# Side-chain changes in a minibinder directed at ribosomal protein L7ae

The site on the clostridial 50S ribosomal protein L7ae poses a mixed chemical problem. Nonpolar side chains lie beside exposed backbone groups and charged residues, so a binder must cover the former while compensating for the water it displaces from the latter. A 93-residue helical minibinder was varied against this surface. All structures and binding effects described here were predicted by computation, and none was measured.

Target sequence: MNHNKALNLLGFAQRAGKIISGEACTAFIKQKKVFLIILAQDASDNTKNQIIPLCRQYKIPFLELGSKIDLGISIGKSPRAVIGVLEKNFADAIWKTFY

Starting binder sequence: HMSREFRRFVREIERIMRQLRRVARRNPAERSRLFTEGLDLFADMKQVLNASQKRVFDRLFDRAVKQYDTIKDAREAVDVLENMLERLKRAVA

The predicted pose of the binder on its target:
């Protein structure tokens, strides 16, 4: 239920051009150009072990949400393990669905 | 000698640049969508590069990410993607 609202907000962020995904996210985290990282709940341990410490190091908030398939569908693409939200207003709205 | 997979990525990025050249000035959302799609594709392309080519890729990609939020129009967006593509093609050749 909360997942649907967050996934819809990801769709709006994608339509506004405020989404990056996949391998591109690491560069955006390191340069602090991303406001929120979304990890698929079924992302591999290898992916989580790469991304979560990086988010903590650069003080980027992150959430686990949906499956890789769910995240891909939300942004109109194939399955995605990692999505980056590039605008604070979208990031805050998504965060608020969890807290 | 470029691989078939690398050439496919080149064609996809060239498609994005053609679409960017047609973006109306009053549609910055479409510009951003196409530019970030281009960056996603470049990041996927990295997987077909060797170690020395990956170092070239990382330098170029880091510069493109640094510029991400300063791009003001479609011409600048095309210039960023085009420069990165041309440099990568030379590194792979």
């Amino acid at each position: 239920m909360n997942h649907n609202k967050a996934l819809n907000l990801l769709g709006f962020a994608q339509r506004a051009g405020k989404i990056i995904s996949g391998e591109a996210c690491t560069a955006f985290i390191k340069q602090k150009k991303v406001f929120l990282i979304i990890l698929a709940q079924d992302a591999s341990d290898n992916t989580k072990n790469q991304i979560i410490p990086l988010c903590r190091q650069y003080k980027i908030p992150f959430l686990e949400l949906g499956s890789k398939i769910d995240l891909g569908i939300s942004i109109g693409k194939s399955p995605r393990a990692v999505i980056g939200v590039l605008e604070k207003n979208f990031a805050d709205a998504i965060w608020k669905t969890f807290y | 000698h470029m691989s078939r997979e690398f050439r496919r990525f080149v064609r996809e990025i060239e498609r994005i640049m053609r679409q960017l050249r047609r973006v109306a000035r009053r549609n910055p959302a479409e510009r951003s969508r196409l530019f970030t799609e281009g960056l996603d594709l470049f990041a996927d392309m990295k997987q077909v590069l060797n170690a020395s080519q990956k170092r070239v890729f990382d330098r170029l990609f880091d510069r493109a990410v640094k510029q991400y939020d300063t791009i003001k129009d479609a011409r600048e967006a095309v210039d960023v993607l085009e420069n990165m593509l041309e440099r990568l093609k030379r590194a792979v050749a």

In the starting model, binder helix 2 ran along the target from Gln14 to Ala24, while helix 3 covered the region around target Phe28, Gln31 and Lys33. Each step was applied to, and compared with, the parent sequence, meaning the best design up to that point.

## Step 1: S32I and D62L

Binder Ser32 in helix 2 rested against target Gly17, and the backbone of Asp62 in helix 3 hydrogen-bonded to target Gln31. With both replaced, the modelled interface deteriorated sharply, and the pair was discarded. No reliable binding arrangement emerged. Branched isoleucine may have crowded the target loop, although its effect could not be separated from that of leucine.

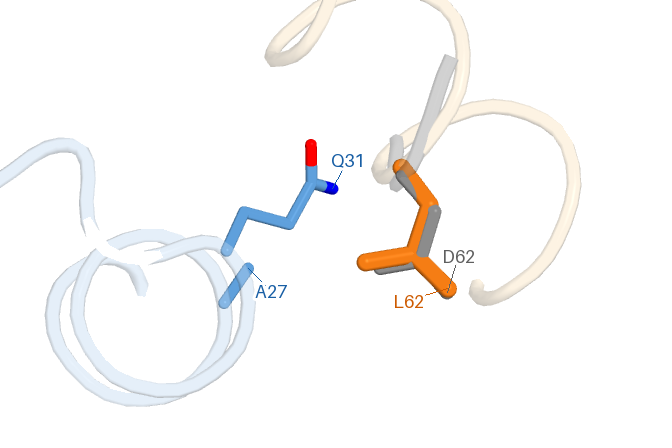
D62L, overlaid on the parent's pose near target Ala27 and Gln31, with the old side chain in gray, the new one in orange and target residues in blue. Each close-up shows one of several predicted models, with close polar atoms joined by dashes; a bond that most other predictions lack is treated as absent in the text.

## Step 2: E37R and Y68W

Binder Glu37 in helix 2 only grazed target Lys77, whereas Tyr68 in helix 3 lay against target Phe28 and Leu86. The modelled interface deteriorated greatly, so the parent sequence stood. Tryptophan kept both partners and arginine found no lasting one. Binder Asp44 gained a salt bridge to target Arg80, but helix 2 lost contacts with target Ala16, Gly17 and Ile19. The larger ring or the reversed charge may have displaced that helix.

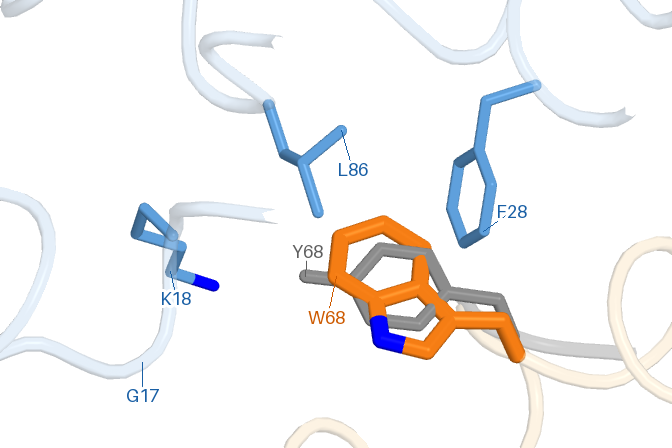
Y68W beside target Phe28 and Leu86.

## Step 3: T36D

Binder Thr36 in helix 2 hydrogen-bonded to the backbone of target Ile19 and touched Ile20. This single change made the modelled interface deteriorate severely and was rejected. The binder could no longer be placed with confidence. Aspartate normally cannot donate a side-chain hydrogen bond, and burying its charge near backbone carbonyls was probably costly.

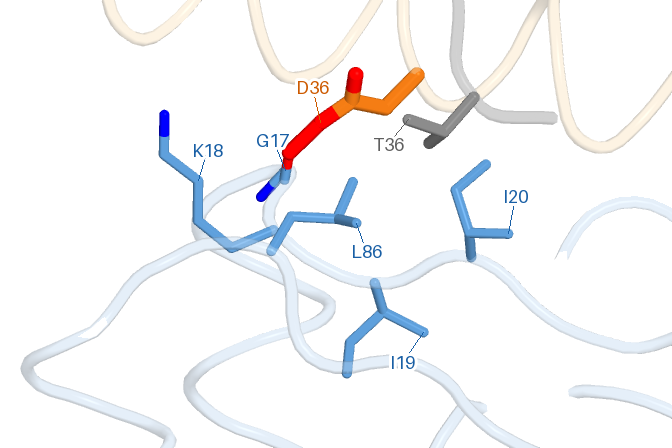
T36D near target Gly17, Ile19 and Ile20.

## Step 4: F61M and V65P

On binder helix 3, Phe61 covered target Ala24 and Ala27, and Val65 met target Ala27, Phe28 and Gln31. A large deterioration of the modelled interface ruled out the pair, and the prediction gave no dependable pose. Proline, which lacks a backbone amide hydrogen, probably disturbed the helix, though losing the aromatic ring could also have mattered.

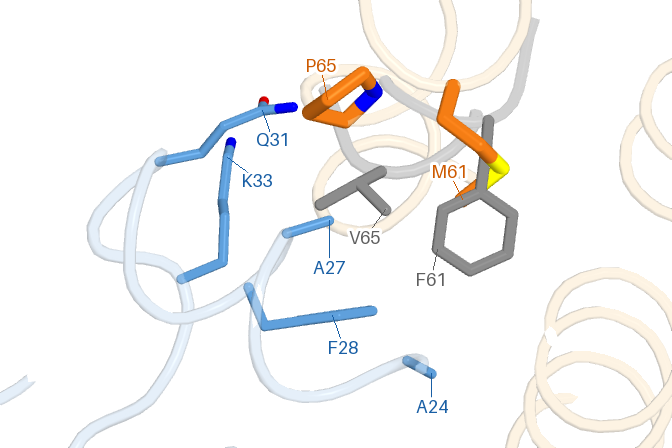
F61M and V65P, overlaid on the parent's pose near target Ala24, Ala27, Phe28 and Gln31.

## Step 5: V65G

This change removed the side chain of binder Val65 from its place against target Ala27, Phe28 and Gln31. The modelled interface deteriorated heavily, and valine was retained. The binder shifted, leaving Gly65 in faint contact with target Phe12, Arg15 and Ala16, while helix 2 lost interactions with target Ala16, Ile19 and Phe28. Glycine likely cost both nonpolar contact and helix stability.

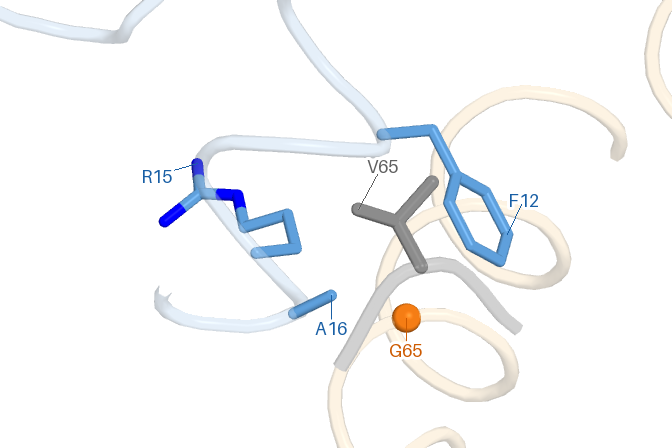
V65G near target Phe12, Arg15 and Ala16, with the parent binder overlaid on the new pose.

## Step 6: V65A and D69G

Binder Val65, beside target Ala27, Phe28 and Gln31, was changed together with Asp69, which formed a salt bridge to target Lys33 one turn further along. The modelled interface deteriorated, and neither change was kept. Ala65 reached only target Phe28, and Gly69 had no regular partner. New hydrogen bonds from binder Tyr68 to target Gly17 and Lys33 apparently did not offset the lost packing and charge pairing.

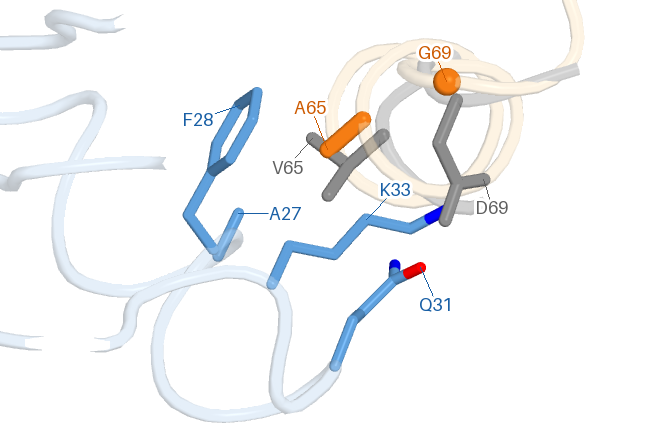
V65A and D69G with target Ala27, Phe28, Gln31 and Lys33.

## Step 7: A43E and D69E

Binder Ala43 in helix 2 sat against target Glu23 and Ala24, and Asp69 paired with target Lys33. With glutamate at both positions, the modelled interface deteriorated sharply, and the variant was dropped. Glu69 preserved the salt bridge, but Glu43 brought negative charge close to target Glu23, and binder Thr36 and Asp40 lost some of their contacts with the target strand. Repulsion or crowding at position 43 was the likelier cause, though it was not isolated.

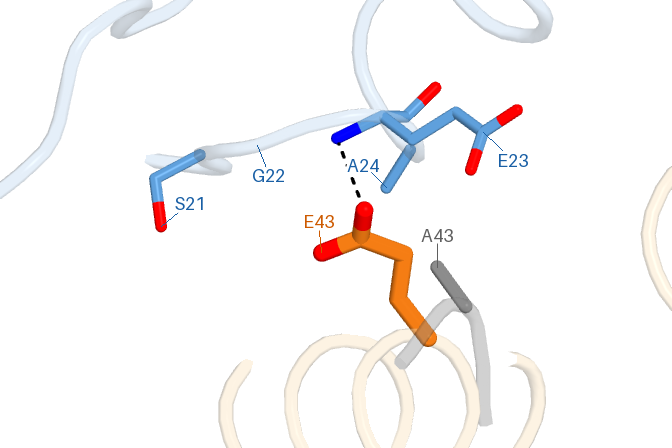
A43E beside target Glu23 and Ala24.

## Step 8: T36N and K66R

Binder Thr36 contacted target Ile20 and the Ile19 backbone, while the backbone of Lys66 in helix 3 hydrogen-bonded to target Gln31 and Lys33. The modelled interface improved, and both changes entered the parent sequence.

Asn36 hydrogen-bonded to the backbone of both target Gly17 and Ile19. Arg66 kept the backbone bond to target Gln31 and also leaned against that residue. Binder Glu37 gained a salt bridge to target Lys77, and Val65 replaced Asp69 in packing against target Lys33. A neutral amide, able to donate and accept hydrogen bonds, plausibly suited the exposed backbone better than threonine or aspartate, but neither change was tested alone.

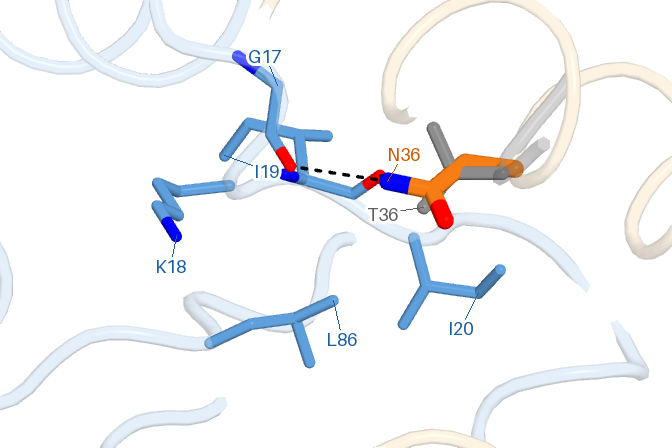
T36N with target Gly17, Ile19 and Ile20.

## Step 9: D40F and D69L

Binder Asp40 in helix 2 touched target Ile20 and hydrogen-bonded to the backbone and side chain of Ser21, while binder Asp69 paired with target Lys33. The modelled interface deteriorated severely, leaving the parent sequence in place. No trustworthy pose was obtained. Neither new side chain could reproduce those polar interactions, and phenylalanine may also have been too bulky.

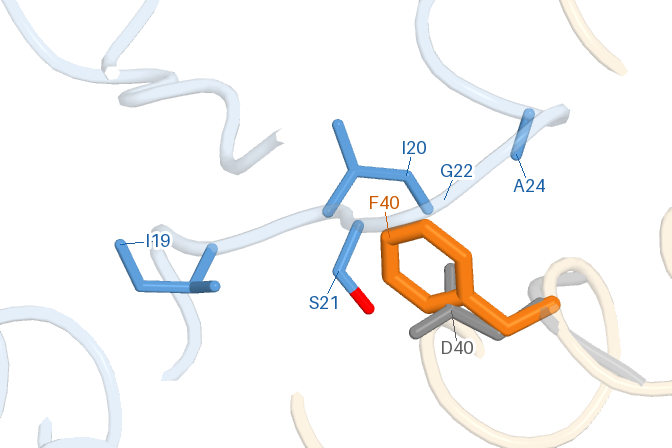
D40F, overlaid on the parent's pose near target Ile20 and Ser21.

## Step 10: D40E

Binder Asp40, the hydrogen-bonding partner of target Ser21 and a neighbour of Ile20, was lengthened by one methylene group. The modelled interface improved, making this variant the parent sequence. Glu40 kept those contacts and added a salt bridge to target Lys77, which binder Glu37 gave up. Binder Arg33 and Leu39 lost touch with target Gln14 and Ile20, respectively. The longer acid may have engaged Ser21 and Lys77 together more comfortably.

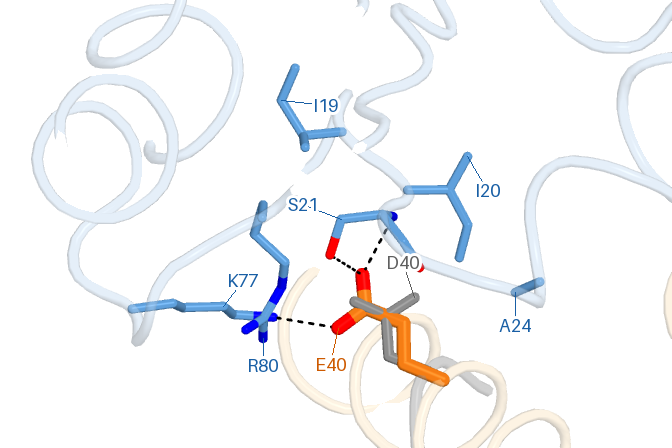
D40E with target Ile20, Ser21 and Lys77.

## Step 11: D44E and A64T

Neither binder Asp44 in helix 2 nor Ala64 in helix 3 contacted the target consistently. The modelled interface was essentially unchanged, and the changes were not adopted. Both replacements also lacked a stable partner, which probably explained their small effect.

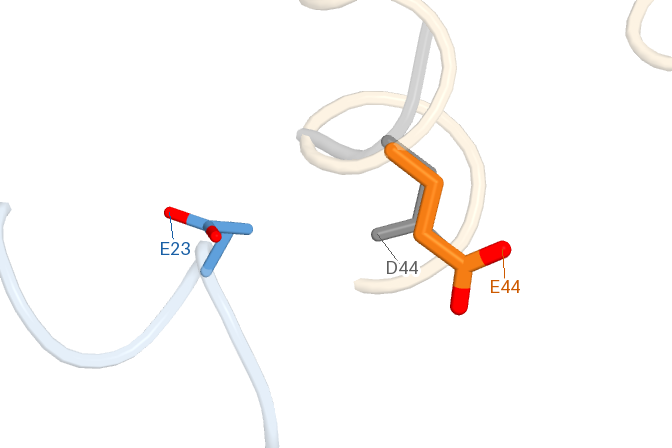
D44E with target Glu23.

## Step 12: E40D and R66W

Binder Glu40 engaged target Ile20, Ser21 and Lys77, and Arg66 lay against target Gln31. The pair was rejected after the modelled interface deteriorated greatly. Asp40 bonded to target Ser78 instead, Trp66 merely brushed target Lys68, and binder Arg33 lost target Arg15, suggesting that the binder had moved. Because aspartate had been compatible with the earlier pose, tryptophan probably contributed to the disruption.

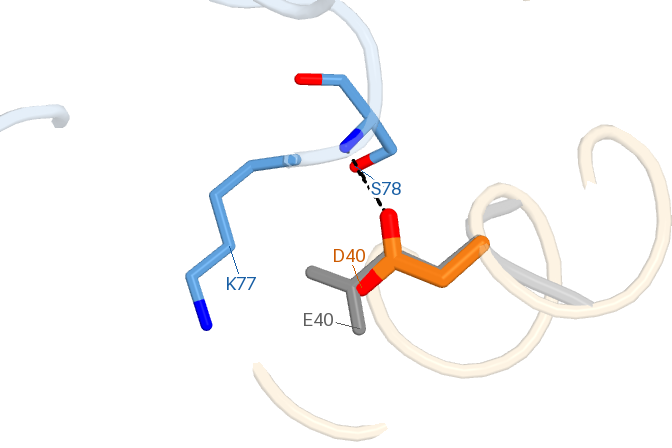
E40D near target Lys77 and Ser78, with the parent binder overlaid on the new pose.

## Step 13: Y68R

Binder Tyr68 lay across target Phe28 and Leu86. Arginine left the modelled interface about level and was not carried forward. It retained contact with Phe28 and exchanged Leu86 for a hydrogen bond to the target Gly17 backbone. Binder Val65 lost target Ala27, and Arg66 lost its bond to target Gln31. The gain and losses seemingly balanced.

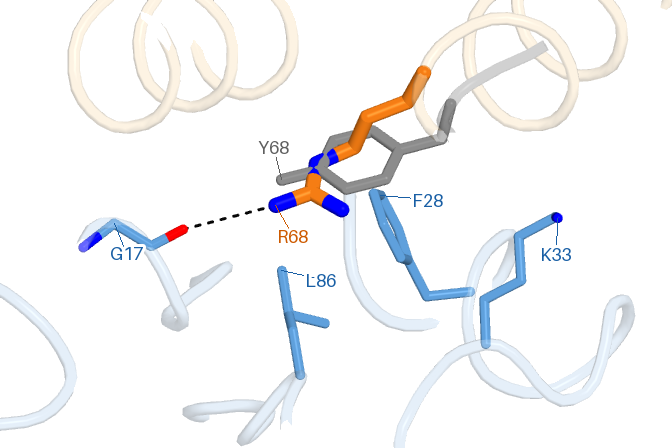
Y68R with target Gly17, Phe28 and Leu86.

## Step 14: V65G and R66Q

Binder Val65 now contacted target Ala27, Phe28, Gln31 and Lys33, with Arg66 also meeting Gln31. The modelled interface deteriorated, and the parent sequence remained. Gly65 made only a backbone hydrogen bond to target Lys33, and Gln66 scarcely reached Gln31. Binder Phe61 traded target Ala24 for Phe28, while Asp62 and Tyr68 lost target Gln31 and Leu86, respectively. Removing valine probably loosened helix 3, although glutamine may have shared responsibility.

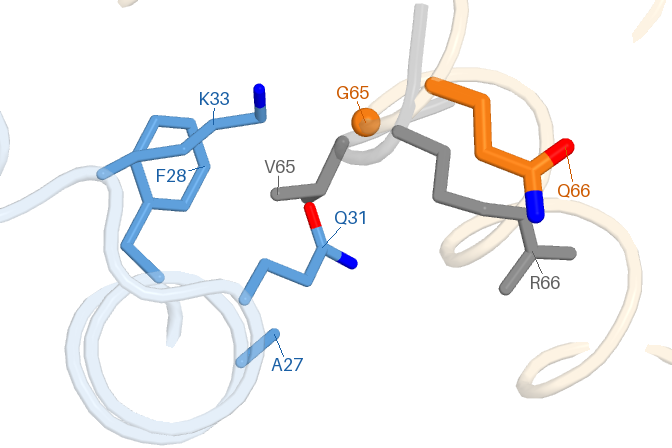
V65G and R66Q with target Ala27, Phe28, Gln31 and Lys33.

## Step 15: A43I

The methyl group of binder Ala43 faced target Glu23 and Ala24. With isoleucine there, the modelled interface deteriorated sharply, so alanine stayed. Ile43 touched the same residues, and binder Gln47 even gained a hydrogen bond to target Glu23, so the contacts did not explain the result. Together with step 7, it suggested limited room at this position.

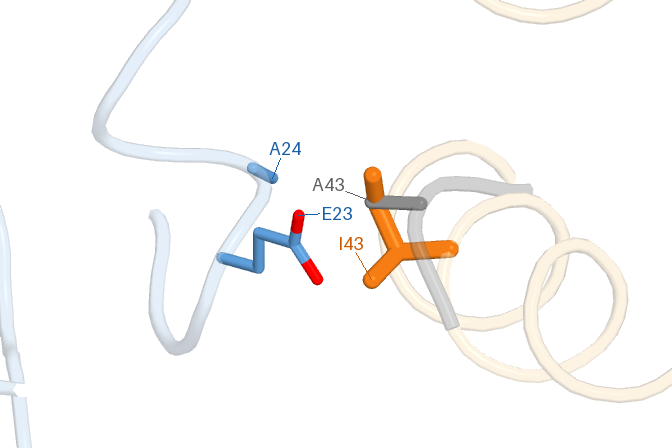
A43I beside target Glu23 and Ala24.

## Step 16: E37L and E40D

Binder Glu37 lightly touched target Lys77, while Glu40 engaged target Ile20, Ser21 and Lys77. The modelled interface deteriorated, and both changes were set aside. Leu37 rested against Lys77, and Asp40 kept all of glutamate's interactions, including the salt bridge. Binder Asp44 and Lys46 gained salt bridges to target Arg80 and Glu23, respectively, but binder Arg33 lost its packing and backbone hydrogen bond at target Arg15. That loss may have outweighed the additions.

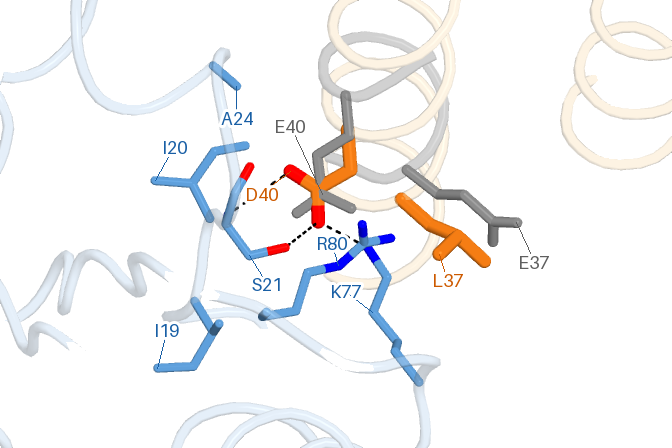
E37L and E40D with target Ser21, Lys77 and Arg80.

## Step 17: A29I

Binder Ala29, early in helix 2, touched target Ala16. The modelled interface held steady, and the parent sequence was kept. Isoleucine met the same residue and no other, suggesting that this edge had room for bulk but offered nothing in return.

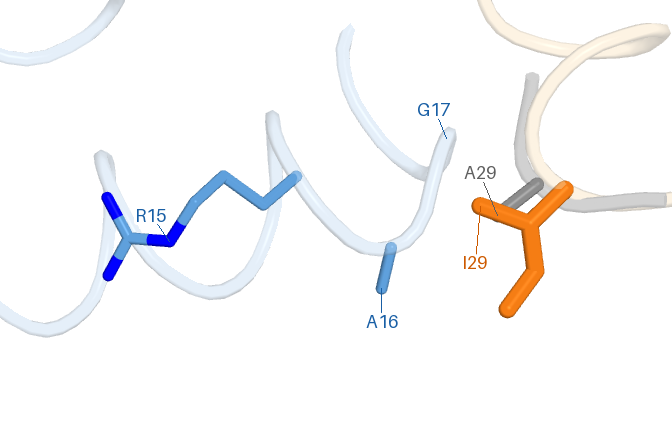
A29I near target Arg15, Ala16 and Gly17.

## Step 18: R66E

Binder Arg66 leaned on target Gln31 and hydrogen-bonded to it through its own backbone. Reversing the charge made little difference to the modelled interface, and arginine was retained. Glu66 lost the packing but kept the backbone bond, which implied that side-chain charge mattered little here.

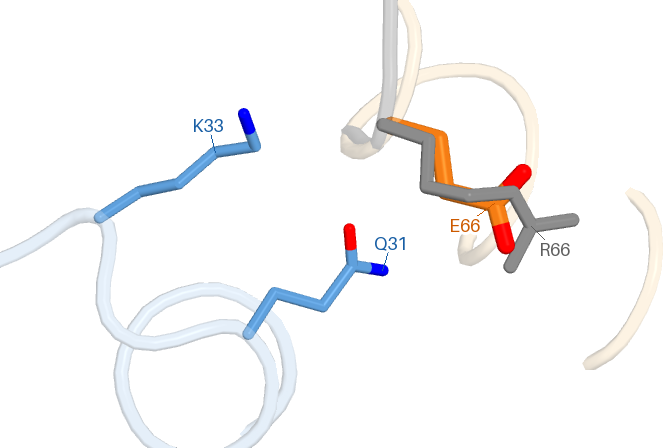
R66E with target Gln31 and Lys33.

## Final sequence: T36N, D40E and K66R

The best design was the one from step 10, carrying T36N, D40E and K66R. Its modelled interface was greatly improved over the start and was predicted with confidence.

Final binder sequence: HMSREFRRFVREIERIMRQLRRVARRNPAERSRLFNEGLELFADMKQVLNASQKRVFDRLFDRAVRQYDTIKDAREAVDVLENMLERLKRAVA

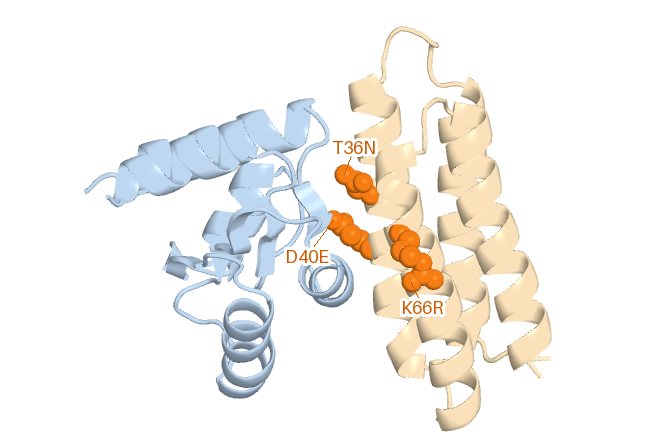
The final complex, with the target in pale blue, the binder in pale orange and the side chains changed by T36N, D40E and K66R as orange spheres.

## What the predictions favored

On binder helix 2, the predictions favored polar groups matched to the target's exposed loop and strand. Position 36 suited a neutral hydrogen-bond donor, with asparagine reaching target Gly17 and Ile19, although it arrived together with K66R. Glutamate at position 40, engaging target Ser21 and Lys77, was the only change to improve the model on its own. Binder Arg33 held the target Arg15 backbone in every parent sequence, and position 43 fared best as a small alanine.

On binder helix 3, the favored arrangement placed nonpolar Phe61 and Val65 over the target's Ala24, Ala27 and Phe28, with an acid at position 69 beside target Lys33. Of these, only Val65 was tested alone. Binder position 68 accepted tyrosine or arginine against target Phe28, and positions 29, 44, 64 and 66 also allowed some variation.

The predictions argued against aspartate at binder position 36, bulk at 43 and glycine at 65. Paired changes cast less certain doubt on proline at 65, tryptophan at 66 or 68, negative charge beside target Glu23, and hydrophobic replacements for polar contact residues. Extra salt bridges at the margins did not rescue models that had lost hydrogen bonds to the target backbone.